# Fitting a nanobody to a plasmid maintenance killer protein

The target, the plasmid maintenance system killer protein of endosymbiont GvMRE of Glomus versiforme, presents a helical surface where aromatic and aliphatic side chains lie among polar and charged ones. The problem is to cover that mixture with a nanobody's loops without stranding polar groups away from water.

Target sequence: MTAKKLFKDKDTEKVWNRIFVKKWSPSLQKKAWEEMTTLFAFAANLNQLKTIFGTDLEKLKGRRQGQHSIRVNDQFRLCFIWETGKVYQVELVDYHKERK

Starting nanobody: QVQLVETGGGLVQTGGSLRLSCKASGRIDDIVLTGWFRQAPGKERDFVAKISHSSGSTTYADSVKGRFTISRDNASNMVYLLMNNLKPEDTAVYYCAAPRPGEQRQPPQLAPVYWGQGTQVTVSS

Backbone model:
């Protein structure tokens, strides 16, 4: 049903591969890369992810039903699908622009 | 390859303190975080704390907040876990862990986490 791509978009994939993305600040990209590193390292166990990220991890509703997010800073989140110990469709999202 | 070695475990009375050390060696240039985990007999390996190598940002499990402090010394490649006010439920083998450096484009779900061999912490009542 859902495509099993790891990254939703090329820009998020560039951040993971340490390729600079001009539209995002260097500090945002560094923080997002660190959060992705943590997410991928411990993705097998959702309860452990909840413990590691605490309130920064939440299950999303509405338009993003079926996804989770990890807060990167006040404006940006990493959104992703978690299924059976695996992570898909990772996307760095400007959450202020996604008001709904 | 990366090797992690934990030291500093031991036997301590309730209310006591210990400091664990994690030394990383090998190809450590791209290690961006270090975590501590613990495993009590018959239980799963549980998260304790992590520290970002670049920002110094720390995260703790609720069960250890206010009692444990994770820190890092860049010069020595050491990560420490200072454990204060120890309780019998803190008894476990403590492991340090570092995610594999992302030098190559691999699916992250297949990339290993490097684990140390562990150090025993025993808290007597």
């Amino acid at each position: 049903m859902t495509a099993k791509k790891l990254f939703k978009d090329k820009d998020t994939e560039k951040v993971w591969n340490r390729i600079f993305v001009k539209k995002w600040s260097p500090s945002l990209q560094k923080k997002a890369w660190e959060e992705m590193t943590t997410l991928f390292a411990f993705a097998a166990n959702l309860n452990q992810l909840k413990t590691i990220f605490g309130t920064d991890l939440e299950k999303l509703k509405g338009r993003r039903q079926g996804q989770h997010s990890i807060r990167v800073n006040d404006q940006f989140r990493l959104c992703f699908i978690w299924e059976t110990g695996k992570v898909y469709q990772v996307e760095l999202v400007d959450y202020h622009k996604e008001r709904k | 390859q990366v090797q992690l070695v934990e030291t500093g475990g031991g036997l301590v009375q309730t209310g006591g303190s210990l400091r664990l050390s994690c030394k990383a060696s090998g190809r450590i240039d791209d290690i961006v975080l270090t975590g501590w985990f613990r495993q009590a007999p018959g239980k799963e390996r549980d998260f304790v704390a992590k520290i970002s190598h670049s920002s110094g940002s720390t995260t703790y499990a609720d069960s250890v907040k206010g009692r444990f402090t994770i820190s890092r010394d860049n010069a020595s490649n050491m990560v420490y876990l200072l454990m204060n006010n120890l309780k019998p439920e803190d008894t476990a083998v403590y492991y340090c862990a570092a995610p594999r450096p992302g030098e190559q484009r691999q699916p992250p779900q297949l990339a290993p986490v490097y684990w140390g061999q562990g150090t025993q912490v025993t808290v007597s009542s």

The verdicts on binding come from assessing predicted structures, so both are computed and neither is measured. Numbering is sequential along each chain, and residues belong to the binder unless marked as the target's. Each mutant is made from, and compared with, the best design so far.

## The outer parts of the loops

Q: S54 in CDR2 lies against target K30 and hydrogen-bonds to target E34, nearby S57 has no lasting contact, and P108 in CDR3 rests on target L6, W16 and F40. Does S54→R + S57→N + P108→R cost us any binding?

A: Yes, binding is predicted to fall. R54 loses the hydrogen bond and brings positive charge near target K30, while R108 only grazes target F40. Repulsion and lost nonpolar contact could both contribute.

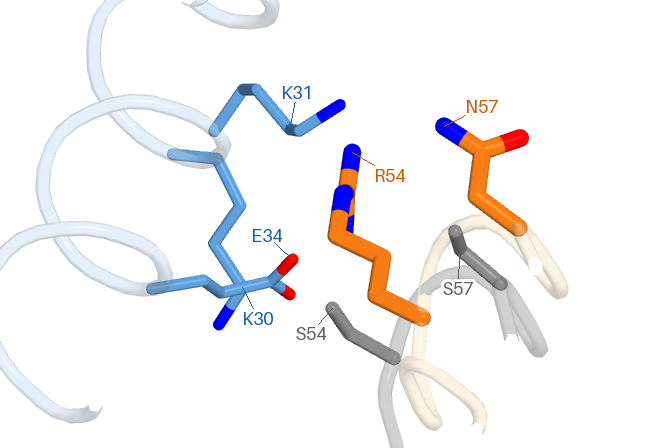
S54→R + S57→N near target K30, K31 and E34, with old side chains gray, new ones orange and target residues blue. The close-ups each come from a single predicted structure, whose polar contacts are dashed; the text goes by what most predictions agree on, which may be fewer bonds.

Q: T59 in CDR2 just brushes target I52. Would S54→F + T59→L + P108→E, which also replaces the same serine and proline, count as affinity-maturing?

A: No, predicted affinity erodes sharply. No reliable pose emerges, so any explanation is tentative, but glutamate seems ill suited to the proline's hydrophobic patch.

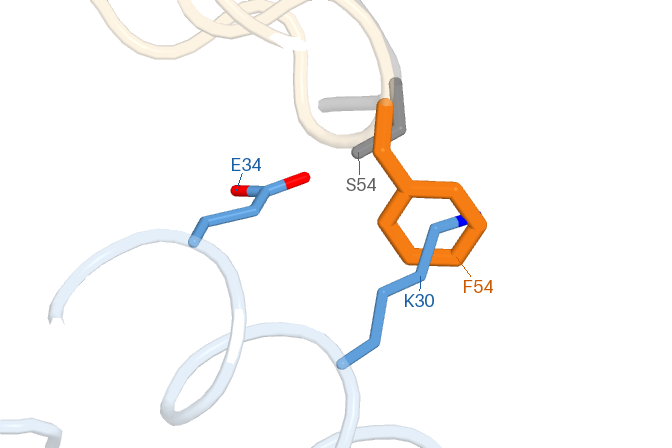
S54→F laid onto the earlier pose, beside target K30 and E34.

Q: D30 in CDR1 grazes target W33. Is D30→N harmful or helpful?

A: Neither, apparently, in the model. Asparagine makes the same faint contact, suggesting that this charge matters little.

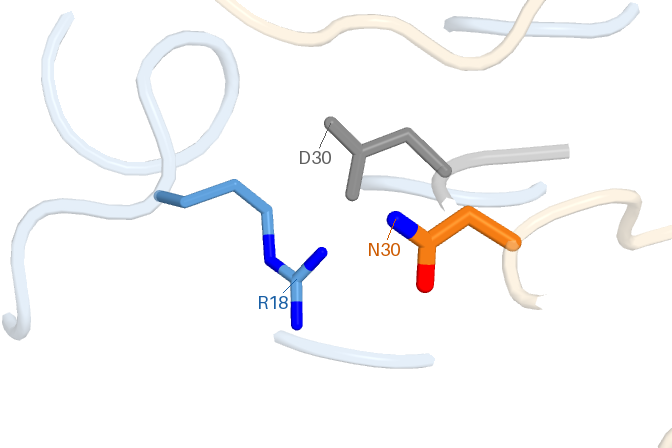
D30→N with target R18.

Q: S57 has no steady partner, and R105 in CDR3 brushes target N17. Statement: S57→T + R105→W would impair recognition. True?

A: True, predicted recognition suffers. The model cannot place this mutant reliably, so contacts do not explain the result.

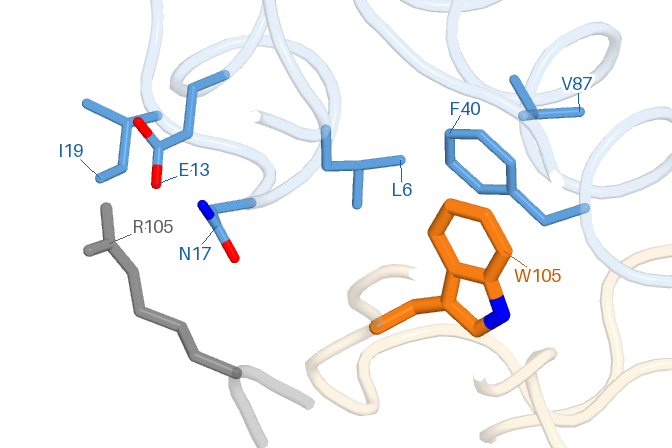
R105→W laid onto the earlier pose, among target L6, E13, N17, I19, F40 and V87.

## CDR3 and its neighbours along the helices

Q: P99 in CDR3 sits on target T37 and A41. Does P99→V help or hurt?

A: It helps predicted binding. Valine keeps both contacts and adds target F42. The pose shifts, L110 settles onto target L6 and W16, and R105 hydrogen-bonds to the backbone of target W16. A branched nonpolar side chain, free of proline's backbone constraint, probably seats the loop better. V99 is carried forward.

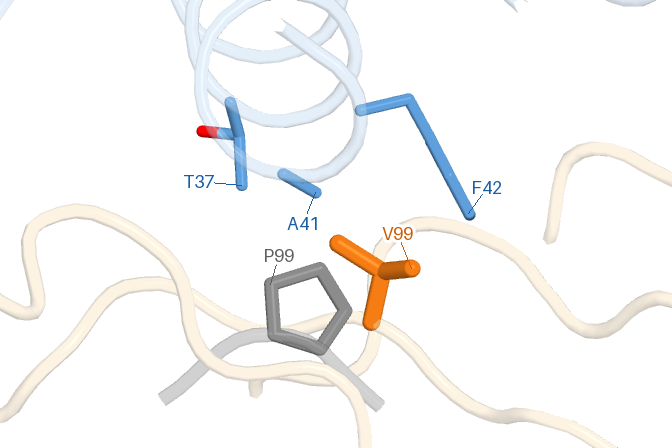
P99→V against target T37, A41 and F42.

Q: L110 in CDR3 now covers target L6, W16 and F40. Is L110→D likely to strengthen binding?

A: No, it is predicted to weaken it. Aspartate finds no lasting partner, R105 loses its hydrogen bond, and P101 and A111 leave target T37. A carboxylate presumably prefers water to this greasy patch.

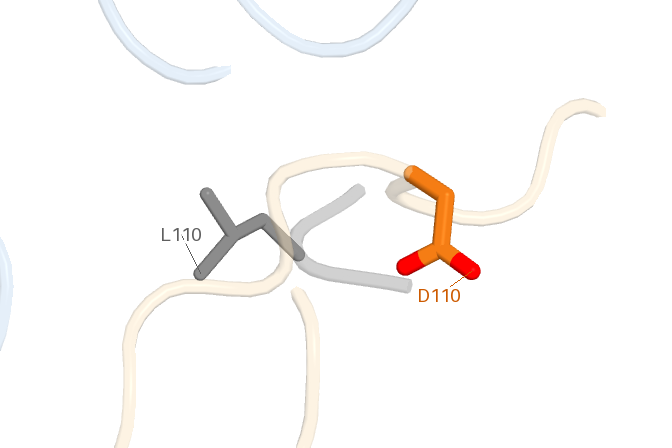
L110→D, with the old binder laid onto the new pose and no target residue near enough to draw.

Q: V32 in CDR1 touches target W33, E34 and T37. In CDR3, V99 touches target T37, A41 and F42, and A111 touches target T37, F40 and A41. Does V32→N + V99→D + A111→M cost us anything?

A: Yes, much predicted binding is lost, and no dependable pose remains. Burying polar groups in place of two valines is a plausible cause, though crowding by methionine is also possible.

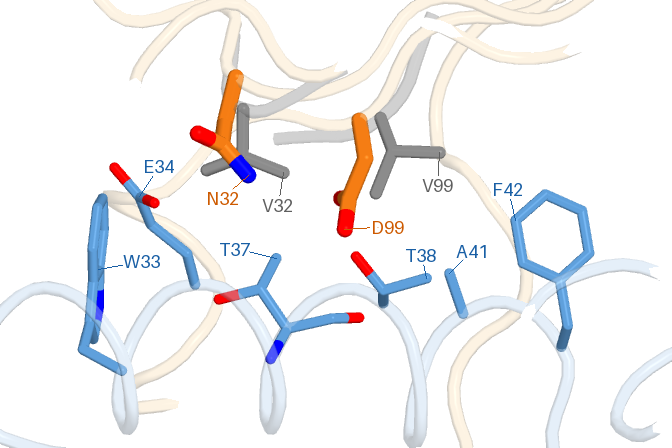
V32→N + V99→D laid onto the earlier pose, by target W33, E34, T37, T38, A41 and F42.

Q: S54 hydrogen-bonds to target E34, and L110 covers target L6, W16 and F40. Would S54→N + L110→A mature affinity?

A: No, computed affinity declines. N54 preserves the hydrogen bond, but A110 hardly reaches target F40, and V99 and P101 slip off target T37. As with aspartate, losing leucine's nonpolar bulk is the likelier cause.

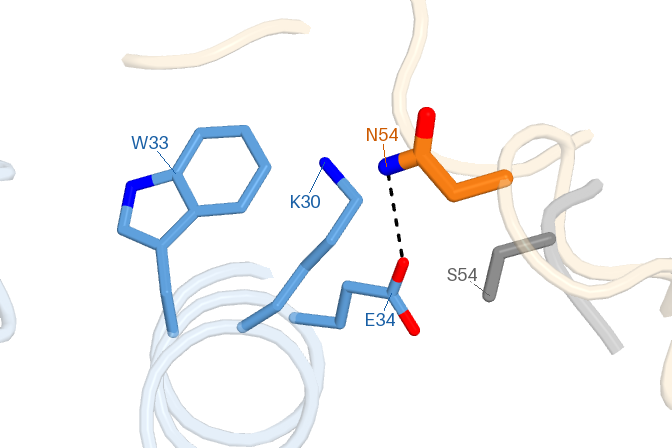
S54→N beside target K30, W33 and E34.

Q: D29 in CDR1 has no steady contact. In CDR3, P101 rests on target W33 and T37, and A111 on target T37, F40 and A41. Is D29→S + P101→L + A111→V harmful or helpful?

A: Helpful, the prediction suggests. L101 and V111 both reach target W16, while S29 remains unengaged. The pose shifts: K50 meets target T38 and S55 hydrogen-bonds to target E34, although V32 and L33 give up contacts. Fuller coverage of the tryptophan may explain the gain, but no substitution is tested alone. All three are kept.

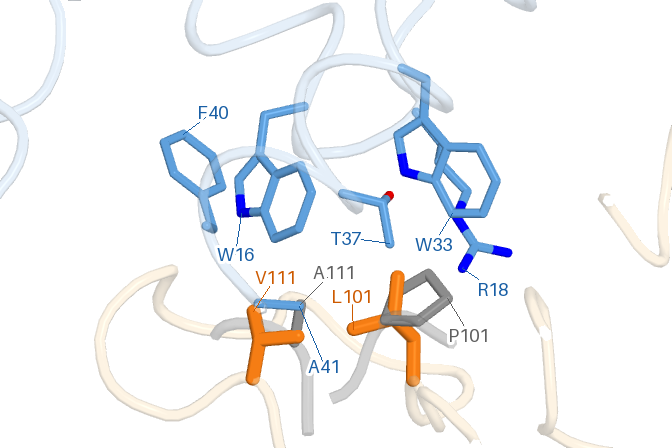
P101→L + A111→V among target W16, R18, W33, T37, F40 and A41.

## The CDR2 serines and the aromatic patches

Q: S52, S54 and S55 in CDR2 all hydrogen-bond to target E34. Statement: S52→R + S54→M + S55→R would impair recognition. True?

A: True, and severely, according to the model. All three bonds vanish, and L101 leaves target W16. R52 forms a salt bridge with target E35, which apparently cannot repay the disruption.

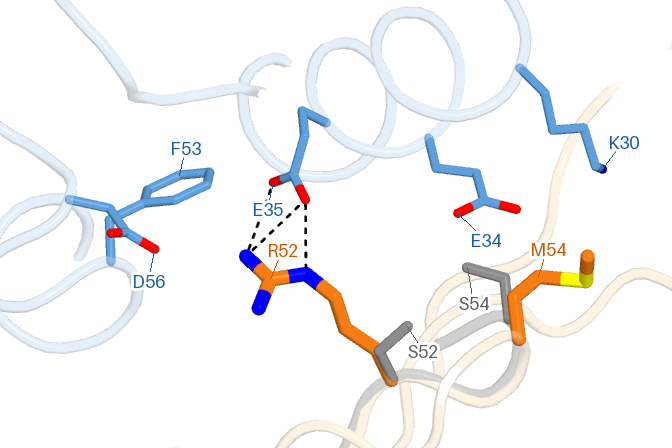
S52→R + S54→M, with the old binder laid onto the new pose, near target K30, E34, E35, F53 and D56.

Q: K50 in CDR2 lies against target T38 and I52, and P108 nestles among target L6, F7, W16 and F40. Does K50→S + P108→F help or hurt?

A: It hurts predicted binding badly. S50 loses contact, and F108 only skims target K4. Serine may be too short to replace lysine's aliphatic stem, and phenylalanine too large for the proline's niche.

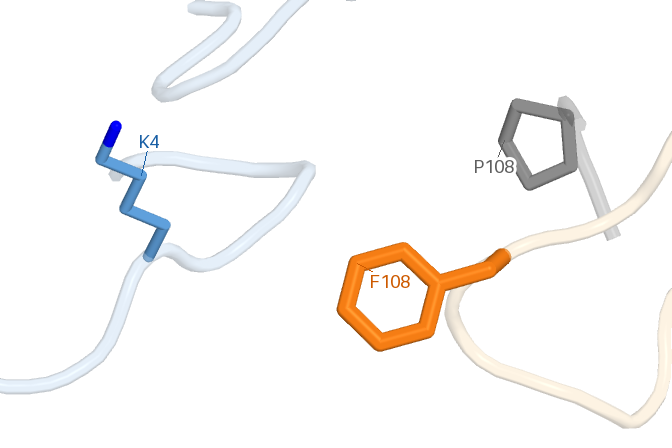
P108→F, with the old binder laid onto the new pose, near target K4.

Q: V113 in CDR3 touches target A41 and F42. Is V113→L likely to strengthen binding?

A: No, it is predicted to be about neutral. Leucine touches only target F42, which V99 lets go. This position seems to tolerate either aliphatic side chain. V113 stays.

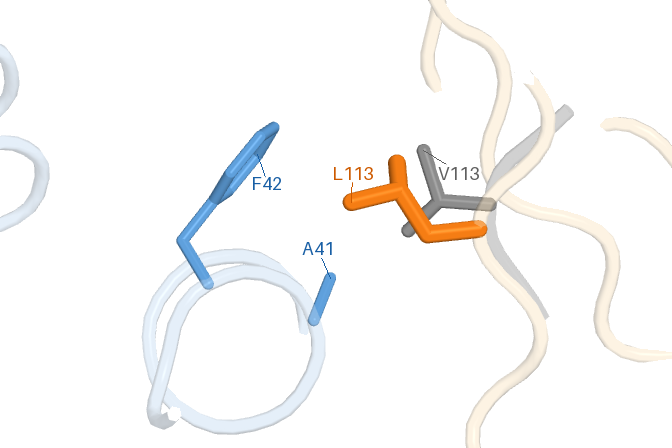
V113→L beside target A41 and F42.

Q: V32 rests on target W33, V99 on target A41 and F42, and P108 on target L6, F7, W16 and F40. Does V32→F + V99→T + P108→G cost us any binding?

A: Yes, the predicted loss is large. F32 still meets target W33, but T99 and G108 barely engage, and the shifted pose takes L101 off target W16. A more polar residue at 99 and a more flexible one at 108 may both loosen CDR3.

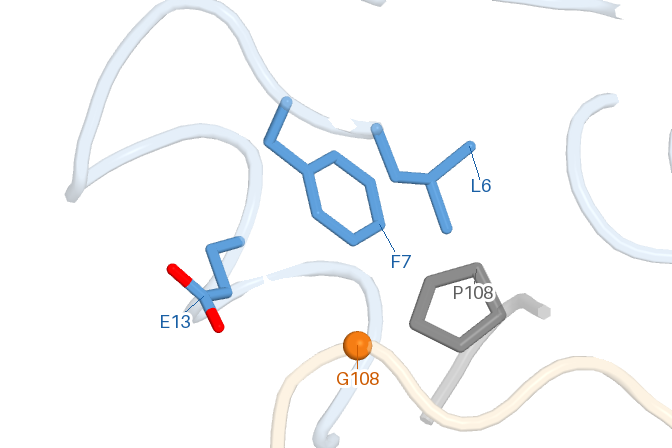
P108→G, with the old binder laid onto the new pose, near target L6, F7 and E13.

Q: L101 spans target W16, W33 and T37. Would L101→Y be an affinity-maturing change?

A: No, it erodes modelled affinity. Tyrosine retains only target W33, and S52 and S55 lose their bonds to target E34. The broad ring probably fits poorly here, disturbing CDR2 as well.

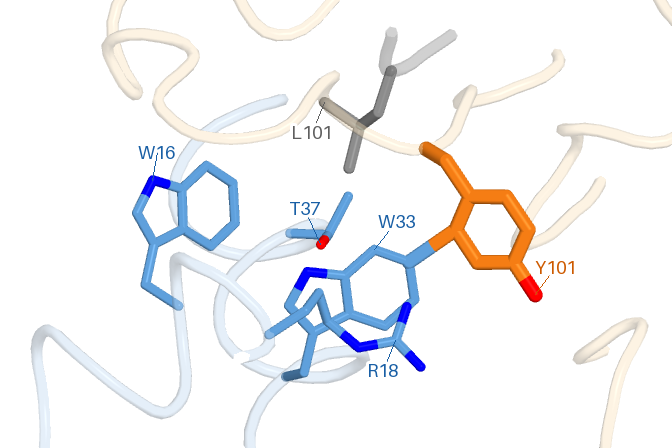
L101→Y among target W16, R18, W33 and T37.

## CDR1 and CDR2 facing the helix

Q: T34 in CDR1 makes no lasting contact, while S52 hydrogen-bonds to target E34. Is T34→N + S52→F harmful or helpful?

A: Helpful, by prediction. F52 lies across target W33, E34 and T37, while N34 stays unengaged. The added packing seems to outweigh the hydrogen bonds lost at 52 and 54, though an indirect effect of N34 cannot be excluded. Both substitutions go forward.

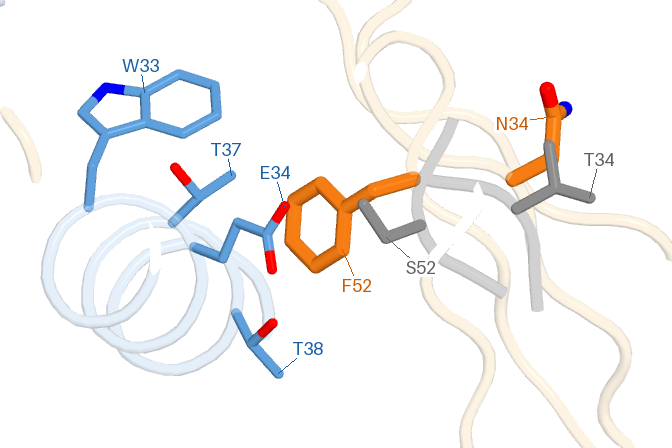
T34→N + S52→F by target W33, E34, T37 and T38.

Q: L33 in CDR1 only brushes target T38 and F42. Statement: L33→K would impair recognition. True?

A: True, predicted recognition drops steeply. Lysine gains hydrogen bonds to target T37 and T38, but F52 loses target W33 and T37, and K50 loses target T38. The new bonds probably cannot pay for a partly buried charge and displaced packing.

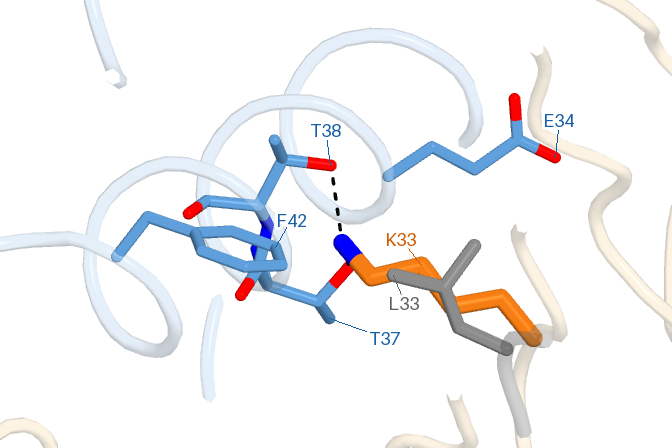
L33→K near target E34, T37, T38 and F42.

## The turn of CDR3

Q: Q104 has no steady partner, Q106 grazes target W16, and Q109 rests on target L6. Does Q104→A + Q106→Y + Q109→P help or hurt?

A: Neither, in the computed comparison. A104 and Y106 make no stable contact, P109 skims target L6 and F40, and P108 loses target F7. These glutamines appear to contribute little, and the mutant is not kept.

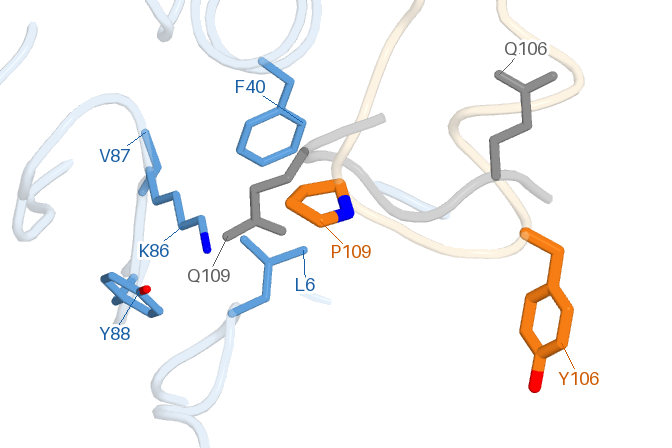
Q106→Y + Q109→P near target L6, F40, K86, V87 and Y88.

Q: Q104 and P107 lack lasting contacts, and Q109 touches target L6. Is Q104→A + P107→G + Q109→P likely to strengthen binding?

A: No, the prediction is roughly neutral. G107 grazes target L6 and P109 target F40. V99 regains target F42, while R105 and P108 each shed a contact. These small changes may cancel, and the best design so far stands.

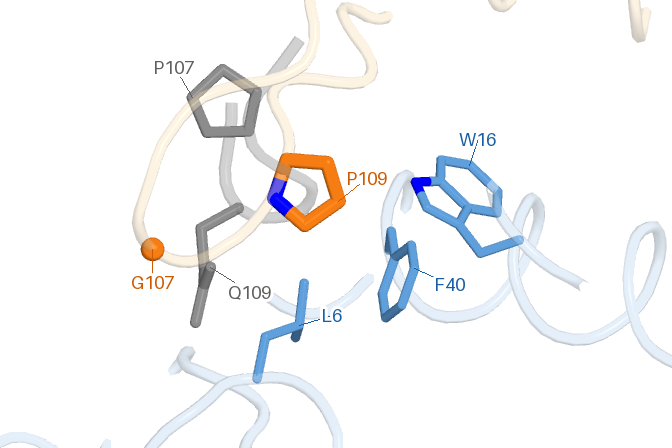
P107→G + Q109→P, with the old binder laid onto the new pose, near target L6, W16 and F40.

## The resulting interface

The best design overall carries D29→S + T34→N + S52→F + P99→V + P101→L + A111→V. It is predicted to bind far better than the start, with a confidently modelled interface.

Final nanobody: QVQLVETGGGLVQTGGSLRLSCKASGRISDIVLNGWFRQAPGKERDFVAKIFHSSGSTTYADSVKGRFTISRDNASNMVYLLMNNLKPEDTAVYYCAAVRLGEQRQPPQLVPVYWGQGTQVTVSS

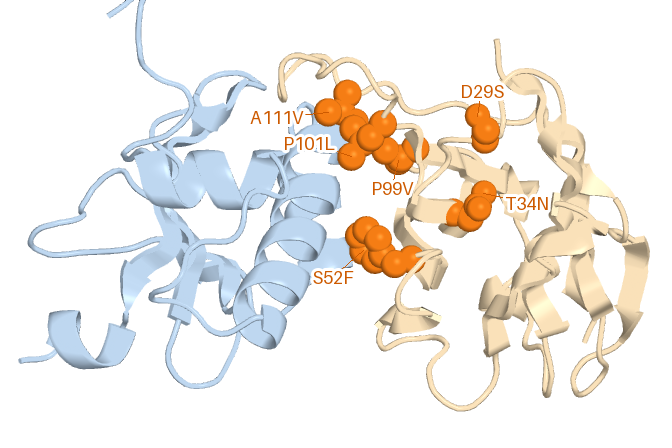
The whole final complex, with the target pale blue, the binder pale orange and side chains that differ from the start as orange spheres.

The predictions favor closely fitted nonpolar contact. In CDR3, they favor proline at 108 against target L6, F7, W16 and F40, leucine at 101 between target W16 and W33, and compact aliphatic residues at 99, 111 and 113 around target A41. Leucine at 110 mattered in an earlier pose and is worth retaining.

In CDR2, they favor phenylalanine at 52 across the helix bearing target W33, serine at 55 to bond with target E34, and lysine at 50 reaching target T38 and I52. V32 adds cover on target W33, while framework F37, F47 and W115 together cover target F42, Q48, T51 and I52. Positions 30, 104, 106, 107 and 109 appear more forgiving.

The predictions argue against charge at 33 or 110, tyrosine at 101 and long cationic side chains around target K30 and E34. Every mutant replacing P108 also fares worse, though each carries other substitutions. Above all, they discourage gaining a hydrogen bond or salt bridge at the expense of packing on the target's tryptophans.